Client: The target is large ribosomal subunit protein uL18 from the Microgenomates group, possibly just one domain of it: MKNKTLLKHSRRQKRVRAKILGKTELPRMTVYRSNKHVYVQVIDDKKSHTIASSSDVVVKGTKMTNIEKATKVGEDIAKKLQEKKIKQVVFDRSGYAYGGRVKALAEAARSAGIII

The starting design is an antibody Fv: VH: QVQLVQSGAEVKKPGASVKVSCKASGYTSTDEIIHWVRQAPGQGLEWMGRIIVVIDDTKYAPRLQDRVTMTRDTSTSTVYMELSSLRSEDTAVYYCARPVDIQDIGYWGQGTTVTVSS VL: DVVMTQSPLSLPVTLGQPASISCKSSQSLNNPSGFIYLHWFQQRPGQSPRRLIYKVSNRDSGVPDRFSGSGSGTDFTLKISRVEAEDVGVYYCMQISPGSATFGQGTRLEIK

The two are predicted to dock like this:
């Protein structure tokens, strides 16, 4: 009985470690949100460099809500990732709640074909 | 390879202002984040603030927010840190630093010594 | 305000012996994404700081494998398995978020 319990815990620990290691091999999409702006980077943590970035200031000349701008940023970062043949990222909300502009950005990238 | 080159040493009197420059090479400043960190003689590191250059967004340490301003000149790929109402305790080496992302600090400039003395 | 507390502040070590530096935060650095933005910096005498370990346990480029980092929540540790003369300097931990960063007080490592 004790051996079955120890084996069960060991199997659970192995599955958790495998999931974490798999995520750390993927590029990391991290977001920053100010009162008026959104900024996103996709990072290769192994090489310690930014693969791509985007922000709502590059969405110029349009009449848009902040949600609509965040959607365009999500589409832009997805395009940049596709050009680099990156299909999947791990999303870091950077401590923000998943809602509003953060959600709009992530859902737009997902809708454009990026696995998040 | 990224290098950050800072302006030269300065000697200032109490009550003056100082403006230190930081120029990035190898990348444009429009896509970069610059942190400023200072170190008083014999003391530890103190984060002063950061600017996200492309969106012109600043955050400052609460202790300094009334006296510090960080600005950019995208035409010269240069970021500036200005500290006003200088006091003797502002004597320090001032570093600019470029992170890989908004949540680290990776590459450091050579430092700028600012001496505040009467 | 996240306060970072290092111990010891002074660490004399015999060449070839291990060293361990503690860094404690005033609040948990865990987040739902699983990423912990706790970094270690080395400042050799007369030099600018350099990043040594990023995100708790990842060695930066060119950092020898005798350096290792660990921890979670509020408790973090930097270890040097065998101290060499070139390791003399001050070591800082740092937490960082998009809106702020806080350094520990620093730990001065010296060869006795």
């Amino acid at each position: 009985m004790k051996n079955k319990t120890l084996l069960k815990h060991s199997r659970r620990q192995k599955r958790v470690r495998a999931k974490i290691l798999g995520k750390t091999e993927l590029p990391r999409m991290t977001v920053y949100r100010s009162n008026k702006h959104v900024y996103v980077q996709v990072i290769d943590d192994k090489k310690s460099h930014t693969i791509a970035s985007s922000s709502d200031v590059v969405v110029k000349g349009t009449k848009m809500t902040n949600i609509e701008k965040a959607t365009k940023v999500g589409e832009d970062i997805a395009k940049k990732l596709q050009e680099k043949k990156i299909k999947q990222v791990v999303f870091d909300r950077s401590g923000y709640a998943y809602g509003g502009r953060v959600k709009a950005l992530a859902e737009a990238a997902r809708s454009a074909g990026i696995i998040i | 390879q990224v290098q950050l080159v800072q302006s030269g040493a300065e000697v200032k009197k109490p009550g003056a202002s100082v403006k230190v420059s930081c120029k990035a090479s190898g990348y444009t400043s429009t896509d970069e984040i610059i942190h400023w960190v200072r170190q008083a003689p014999g003391q530890g590191l103190e984060w002063m603030g950061r600017i996200i250059v492309v969106i012109d967004d600043t955050k400052y340490a609460p202790r300094l927010q009334d006296r510090v301003t960080m600005t950019r000149d995208t035409s010269t790929s240069t970021v500036y840190m200005e500290l006003s109402s200088l006091r003797s305790e502002d004597t320090a080496v001032y570093y600019c630093a470029r992170p890989v992302d908004i949540q680290d600090i990776g590459y450091w400039g050579q430092g700028t010594t600012v001496t505040v003395s009467s | 305000d996240v306060v970072m507390t290092q111990s010891p502040l002074s660490l004399p070590v015999t060449l070839g012996q291990p060293a361990s530096i503690s860094c404690k935060s005033s609040q948990s650095l865990n987040n739902p994404s699983g990423f912990i933005y706790l970094h270690w910096f080395q400042q050799r005498p007369g030099q600018s700081p350099r990043r040594l370990i990023y995100k708790v346990s990842n060695r930066d480029s060119g950092v020898p494998d005798r350096f290792s980092g660990s921890g979670s929540g509020t408790d973090f540790t930097l270890k040097i398995s065998r101290v060499e003369a070139e390791d003399v300097g001050v070591y800082y931990c740092m937490q960082i978020s998009p809106g702020s960063a806080t350094f520990g007080q620093g730990t001065r490592l010296e060869i006795k």

How does it sit on the target?

Consultant: All the structures and binding outcomes here come from computation, and none from measurement. Numbering is sequential along each chain, and I mark antibody residues as heavy or light.

The antibody lies across the target's strands. In CDR-H2, heavy Arg50, Ile52, Ile55 and Asp57 gather around target Tyr32. CDR-H3 reaches target Thr30, Gln41, Ile43 and Thr50, while light Ser33, Phe35 and Tyr37 of CDR-L1 converge on target Asp92. Each step makes a replacement in the incumbent, the best design so far.

Client: What does light proline 32 to serine do in CDR-L1?

Consultant: Predicted binding is about the same, so the start remains the incumbent. Proline grazes target Arg93, whereas serine rests against target Asp92. The antibody also sits differently, so this is more than a local exchange.

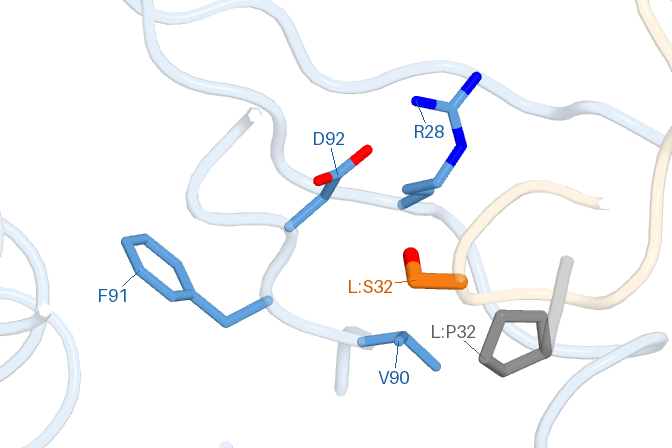
Light proline 32 to serine near target Arg28, Val90 and Asp92, with the old binder laid onto the new pose, the old side chain gray, the new orange and target residues blue. These views use one predicted model apiece and draw its polar contacts as dashes; the text follows the consensus of the predictions, so the two can differ.

Client: And its neighbor, light serine 33 to histidine?

Consultant: The modelled interaction gets far weaker. Serine fits against target Asp92 and hydrogen-bonds to it. A bulky ring may not fit there, but the variant cannot be placed reliably, so that explanation is tentative.

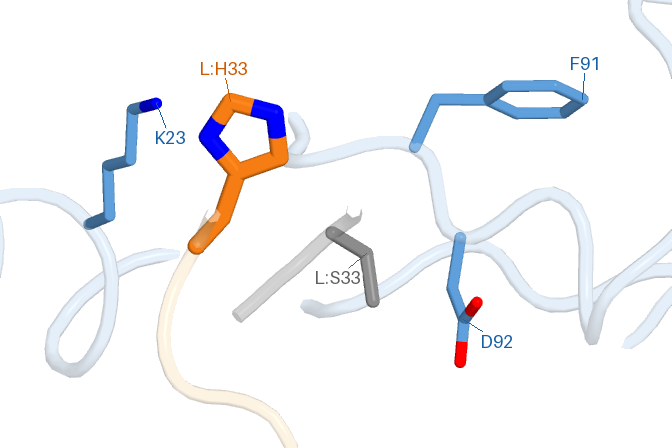
Light serine 33 to histidine, laid onto the earlier pose near target Lys23, Phe91 and Asp92.

Client: How does heavy glutamine 103 to threonine fare in CDR-H3?

Consultant: The calculation has no real preference. Glutamine hydrogen-bonds to target Thr30 and Ser94, while the shorter threonine only leans on Ser94. Light Ser33 loses its bond to target Asp92, but light Tyr37 gains one to the target Ser94 backbone and heavy Tyr107 meets target Ser48, which may compensate.

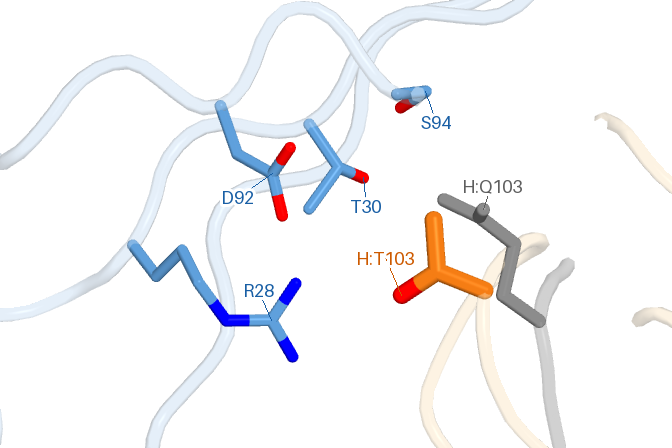
Heavy glutamine 103 to threonine, with target Arg28, Thr30, Asp92 and Ser94.

Client: What about heavy isoleucine 102 to leucine, next door?

Consultant: It is predicted to bind about equally well. Both isomers lie against target Tyr32, and losing the backbone hydrogen bond to target Gln41 has no evident cost.

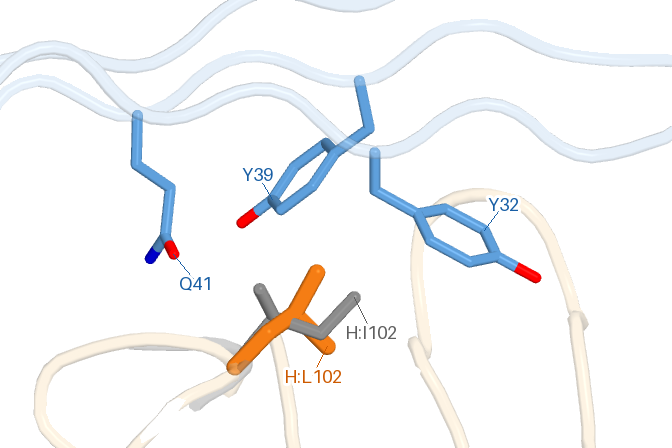
Heavy isoleucine 102 to leucine, with target Tyr32, Tyr39 and Gln41.

Client: In CDR-L3, what comes of light proline 98 to valine?

Consultant: The modelled interaction holds steady. Valine keeps proline's contact with target Tyr32 and adds target Tyr96, while light Ser33 loses its hydrogen bond to target Asp92. Gain and loss may cancel.

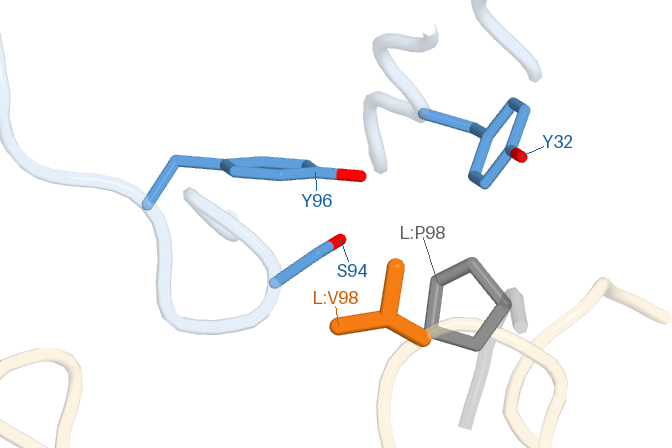
Light proline 98 to valine, with target Tyr32, Ser94 and Tyr96.

Client: And heavy valine 100 to aspartate, in CDR-H3?

Consultant: Predicted binding hardly changes, and the start is still the incumbent. Valine nestles among target Ile43, Ser48 and His49, with a backbone hydrogen bond to target Thr50. Aspartate makes no lasting contact and the pose changes. The contacts don't explain why this is tolerated.

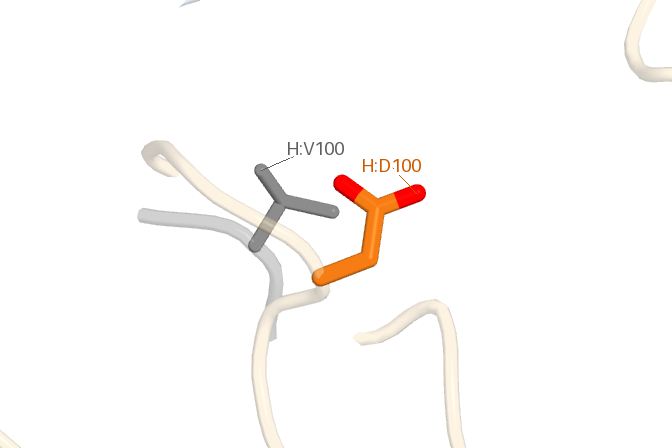
Heavy valine 100 to aspartate, with the old binder laid onto the new pose.

Client: Further along that loop, what about heavy glycine 106 to leucine?

Consultant: This is predicted to improve binding, and the variant becomes the incumbent. Glycine has no stable target contact, and leucine only brushes target Ser48, which loses its hydrogen bond to light Arg51. That hardly accounts for the gain; perhaps replacing a flexible glycine steadies the loop.

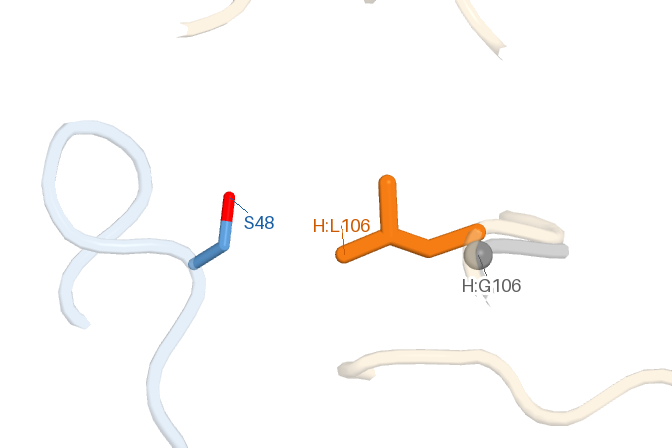
Heavy glycine 106 to leucine, with target Ser48.

Client: On that background, what does light proline 98 to leucine do?

Consultant: It is neutral in the calculation, so proline stays. Leucine trades contact with target Tyr32 for target Ser94 and Tyr96, apparently an even exchange.

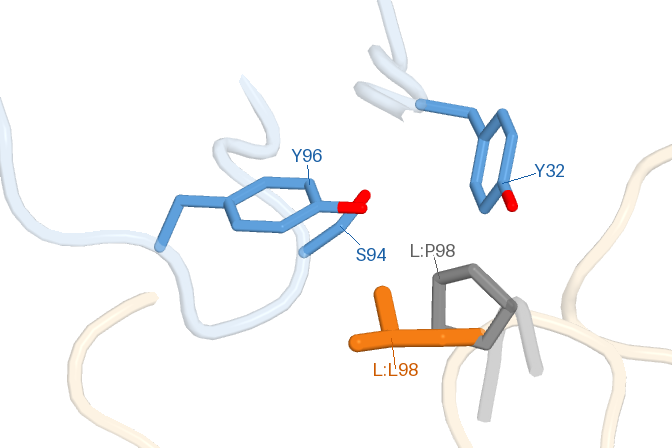
Light proline 98 to leucine, with target Tyr32, Ser94 and Tyr96.

Client: How about heavy isoleucine 55 to asparagine, in CDR-H2?

Consultant: That variant is predicted to bind worse. Isoleucine touches target Tyr32, His37 and Val57. Asparagine keeps the latter two but loses Tyr32, and light Phe35 comes away from target Val90. A polar amide probably suits this aromatic and aliphatic patch less well than a branched hydrocarbon.

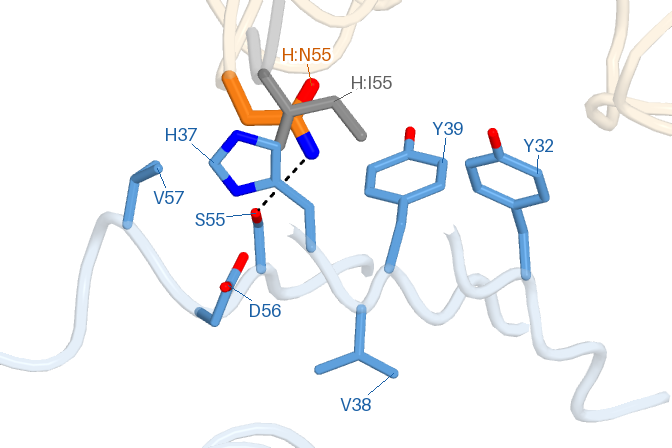
Heavy isoleucine 55 to asparagine, with target residues including Tyr32, His37, Tyr39 and Val57.

Client: Back in CDR-H3, what of heavy isoleucine 102 to valine?

Consultant: The complex is predicted to be about as stable. Valine keeps target Tyr32 and adds Tyr39, but the backbone bond to target Gln41 goes, as does light Tyr37's hydrogen bond to target Arg28. With leucine also tolerated, the exact aliphatic shape seems unimportant.

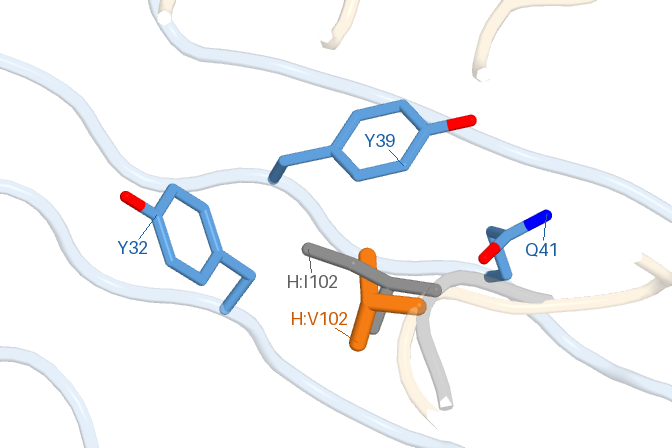
Heavy isoleucine 102 to valine, with target Tyr32, Tyr39 and Gln41.

Client: What does light proline 98 to valine do now that heavy Leu106 is present?

Consultant: Again, predicted binding stays level. Valine adds target Tyr96 to the existing Tyr32 contact, and this time the hydrogen bond lost is between light Tyr37 and target Arg28.

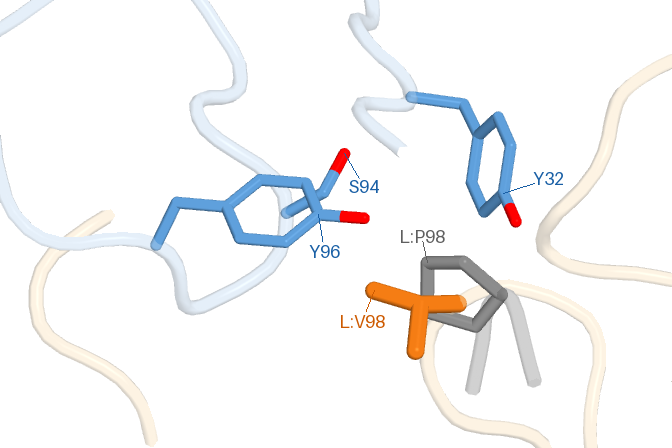
Light proline 98 to valine, beside target Tyr32, Ser94 and Tyr96.

Client: And light alanine 101 to glycine, also in CDR-L3?

Consultant: The calculation is indifferent. Neither residue keeps in contact with the target, so the methyl group appears dispensable.

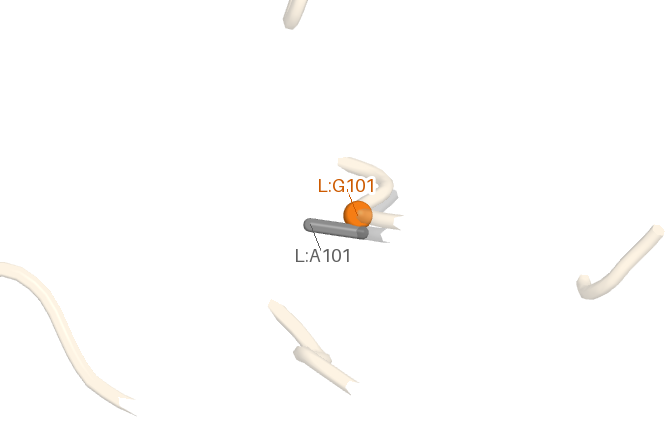
Light alanine 101 to glycine, with no target residue close enough to draw.

Client: What happens with light tyrosine 37 to threonine, in CDR-L1?

Consultant: The modelled interaction is about as strong, and tyrosine stays. Tyrosine hydrogen-bonds to target Arg28 and Asp92; threonine reaches neither, and light Phe35 loses target Val90. However, light Ser33 gains contact with target Arg93 and a hydrogen bond to the target Gly95 backbone, possibly making up the difference.

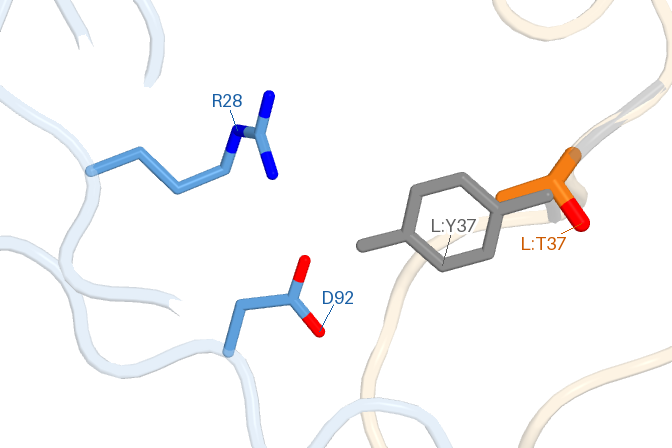
Light tyrosine 37 to threonine, with target Arg28 and Asp92.

Client: In the same loop, light asparagine 30 to glutamate?

Consultant: The calculation favors it, and it joins heavy Leu106 in the incumbent. Neither side chain has a steady target contact, but the neighbors gain some: light Asn31 hydrogen-bonds to target Asp92, light Pro32 meets target Gly95, and light Ser33 settles against Asp92. The benefit may come from a better-seated loop, or from longer-range attraction to target Arg17.

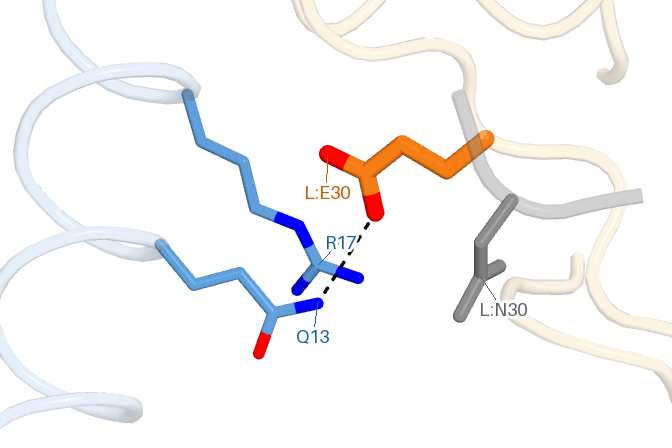
Light asparagine 30 to glutamate, with target Gln13 and Arg17.

Client: What about heavy aspartate 101 to glycine, in CDR-H3?

Consultant: It is predicted to stabilize the complex and is carried forward too. Aspartate forms a salt bridge with target Arg28 and lies against target Ile43, but is also near the negative target Asp45. Glycine just skims target Gln41 and Ile43. Relief from repulsion, or from burying a charge, may outweigh the lost bridge, though heavy Asp104 now approaches Asp45, so charge is an incomplete explanation.

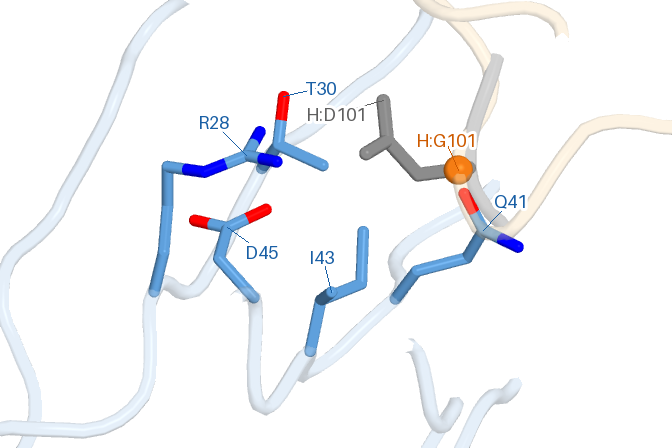
Heavy aspartate 101 to glycine, with target Arg28, Thr30, Gln41, Ile43 and Asp45.

Client: And light phenylalanine 35 to arginine, in CDR-L1?

Consultant: That is predicted to impair binding severely. The ring lies against target Ile20, Arg28, Val90 and Asp92. Arginine keeps only Asp92 and adds a hydrogen bond to the target Phe91 backbone. Light Asn31 and Ser33 lose contacts at target Asp92 and Arg93, although heavy Asp31 gains a backbone bond to target Tyr39. A positive charge probably fits poorly in a largely nonpolar patch beside Arg28.

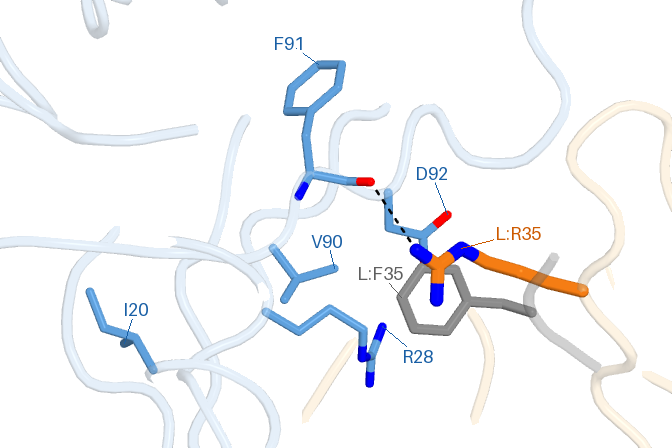
Light phenylalanine 35 to arginine, with target Ile20, Arg28, Val90, Phe91 and Asp92.

Client: How does heavy arginine 50 to phenylalanine fare in CDR-H2?

Consultant: Predicted binding is much the same, so arginine stays. Its hydrogen bond to target Tyr32 gives way to ring contact with that residue. Heavy Lys59 also meets Tyr32, heavy Asp57 hydrogen-bonds to target Ser34, and light Pro98 reaches target Tyr96. Tyr32 seems to accept either kind of partner here.

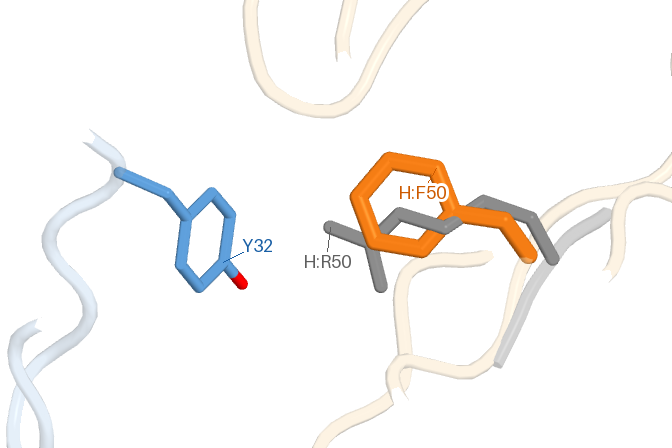
Heavy arginine 50 to phenylalanine, with target Tyr32.

Client: Which design comes out best overall?

Consultant: The one combining heavy glycine 106 to leucine, light asparagine 30 to glutamate and heavy aspartate 101 to glycine. It is predicted to bind far better than the start, with a confidently modelled interface: VH: QVQLVQSGAEVKKPGASVKVSCKASGYTSTDEIIHWVRQAPGQGLEWMGRIIVVIDDTKYAPRLQDRVTMTRDTSTSTVYMELSSLRSEDTAVYYCARPVGIQDILYWGQGTTVTVSS VL: DVVMTQSPLSLPVTLGQPASISCKSSQSLENPSGFIYLHWFQQRPGQSPRRLIYKVSNRDSGVPDRFSGSGSGTDFTLKISRVEAEDVGVYYCMQISPGSATFGQGTRLEIK

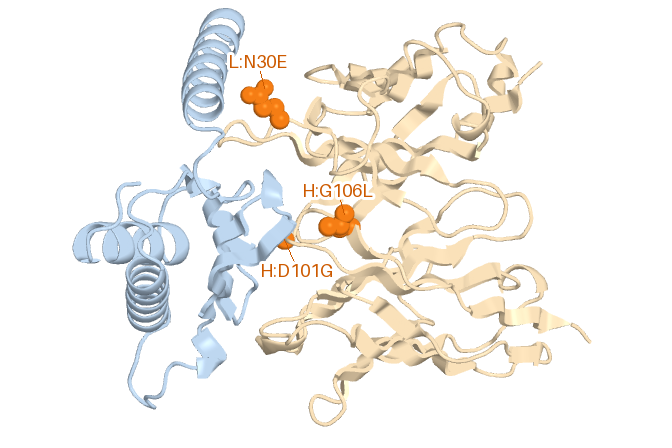
The whole final complex, with the target pale blue, the binder pale orange and side chains that differ from the start as orange spheres.

Client: So what does this target want from a binder?

Consultant: The predictions favor nonpolar contact at two patches: an aromatic light Phe35 against target Ile20, Arg28 and Val90, and a branched heavy Ile55 against target Tyr32, His37 and Val57. Heavy Ile52 and Val54 extend the second patch to target Tyr39, though neither is varied here. Beside target Asp92, they favor the small light Ser33, with light Asn31 and Tyr37 supplying hydrogen bonds.

They also favor leucine at heavy 106, glutamate at light 30 and glycine at heavy 101. These touch the target little or not at all, so they probably act through loop shape or charge. There is latitude at heavy 102 and light 98 among the nonpolar residues tried, and heavy 50, 100 and 103 and light 37 each tolerate a quite different side chain despite their contacts.

What the predictions disfavor is a positive arginine at light 35, a bulky histidine at light 33, a polar asparagine at heavy 55, and an aspartate at heavy 101 near target Asp45, even though it forms a salt bridge.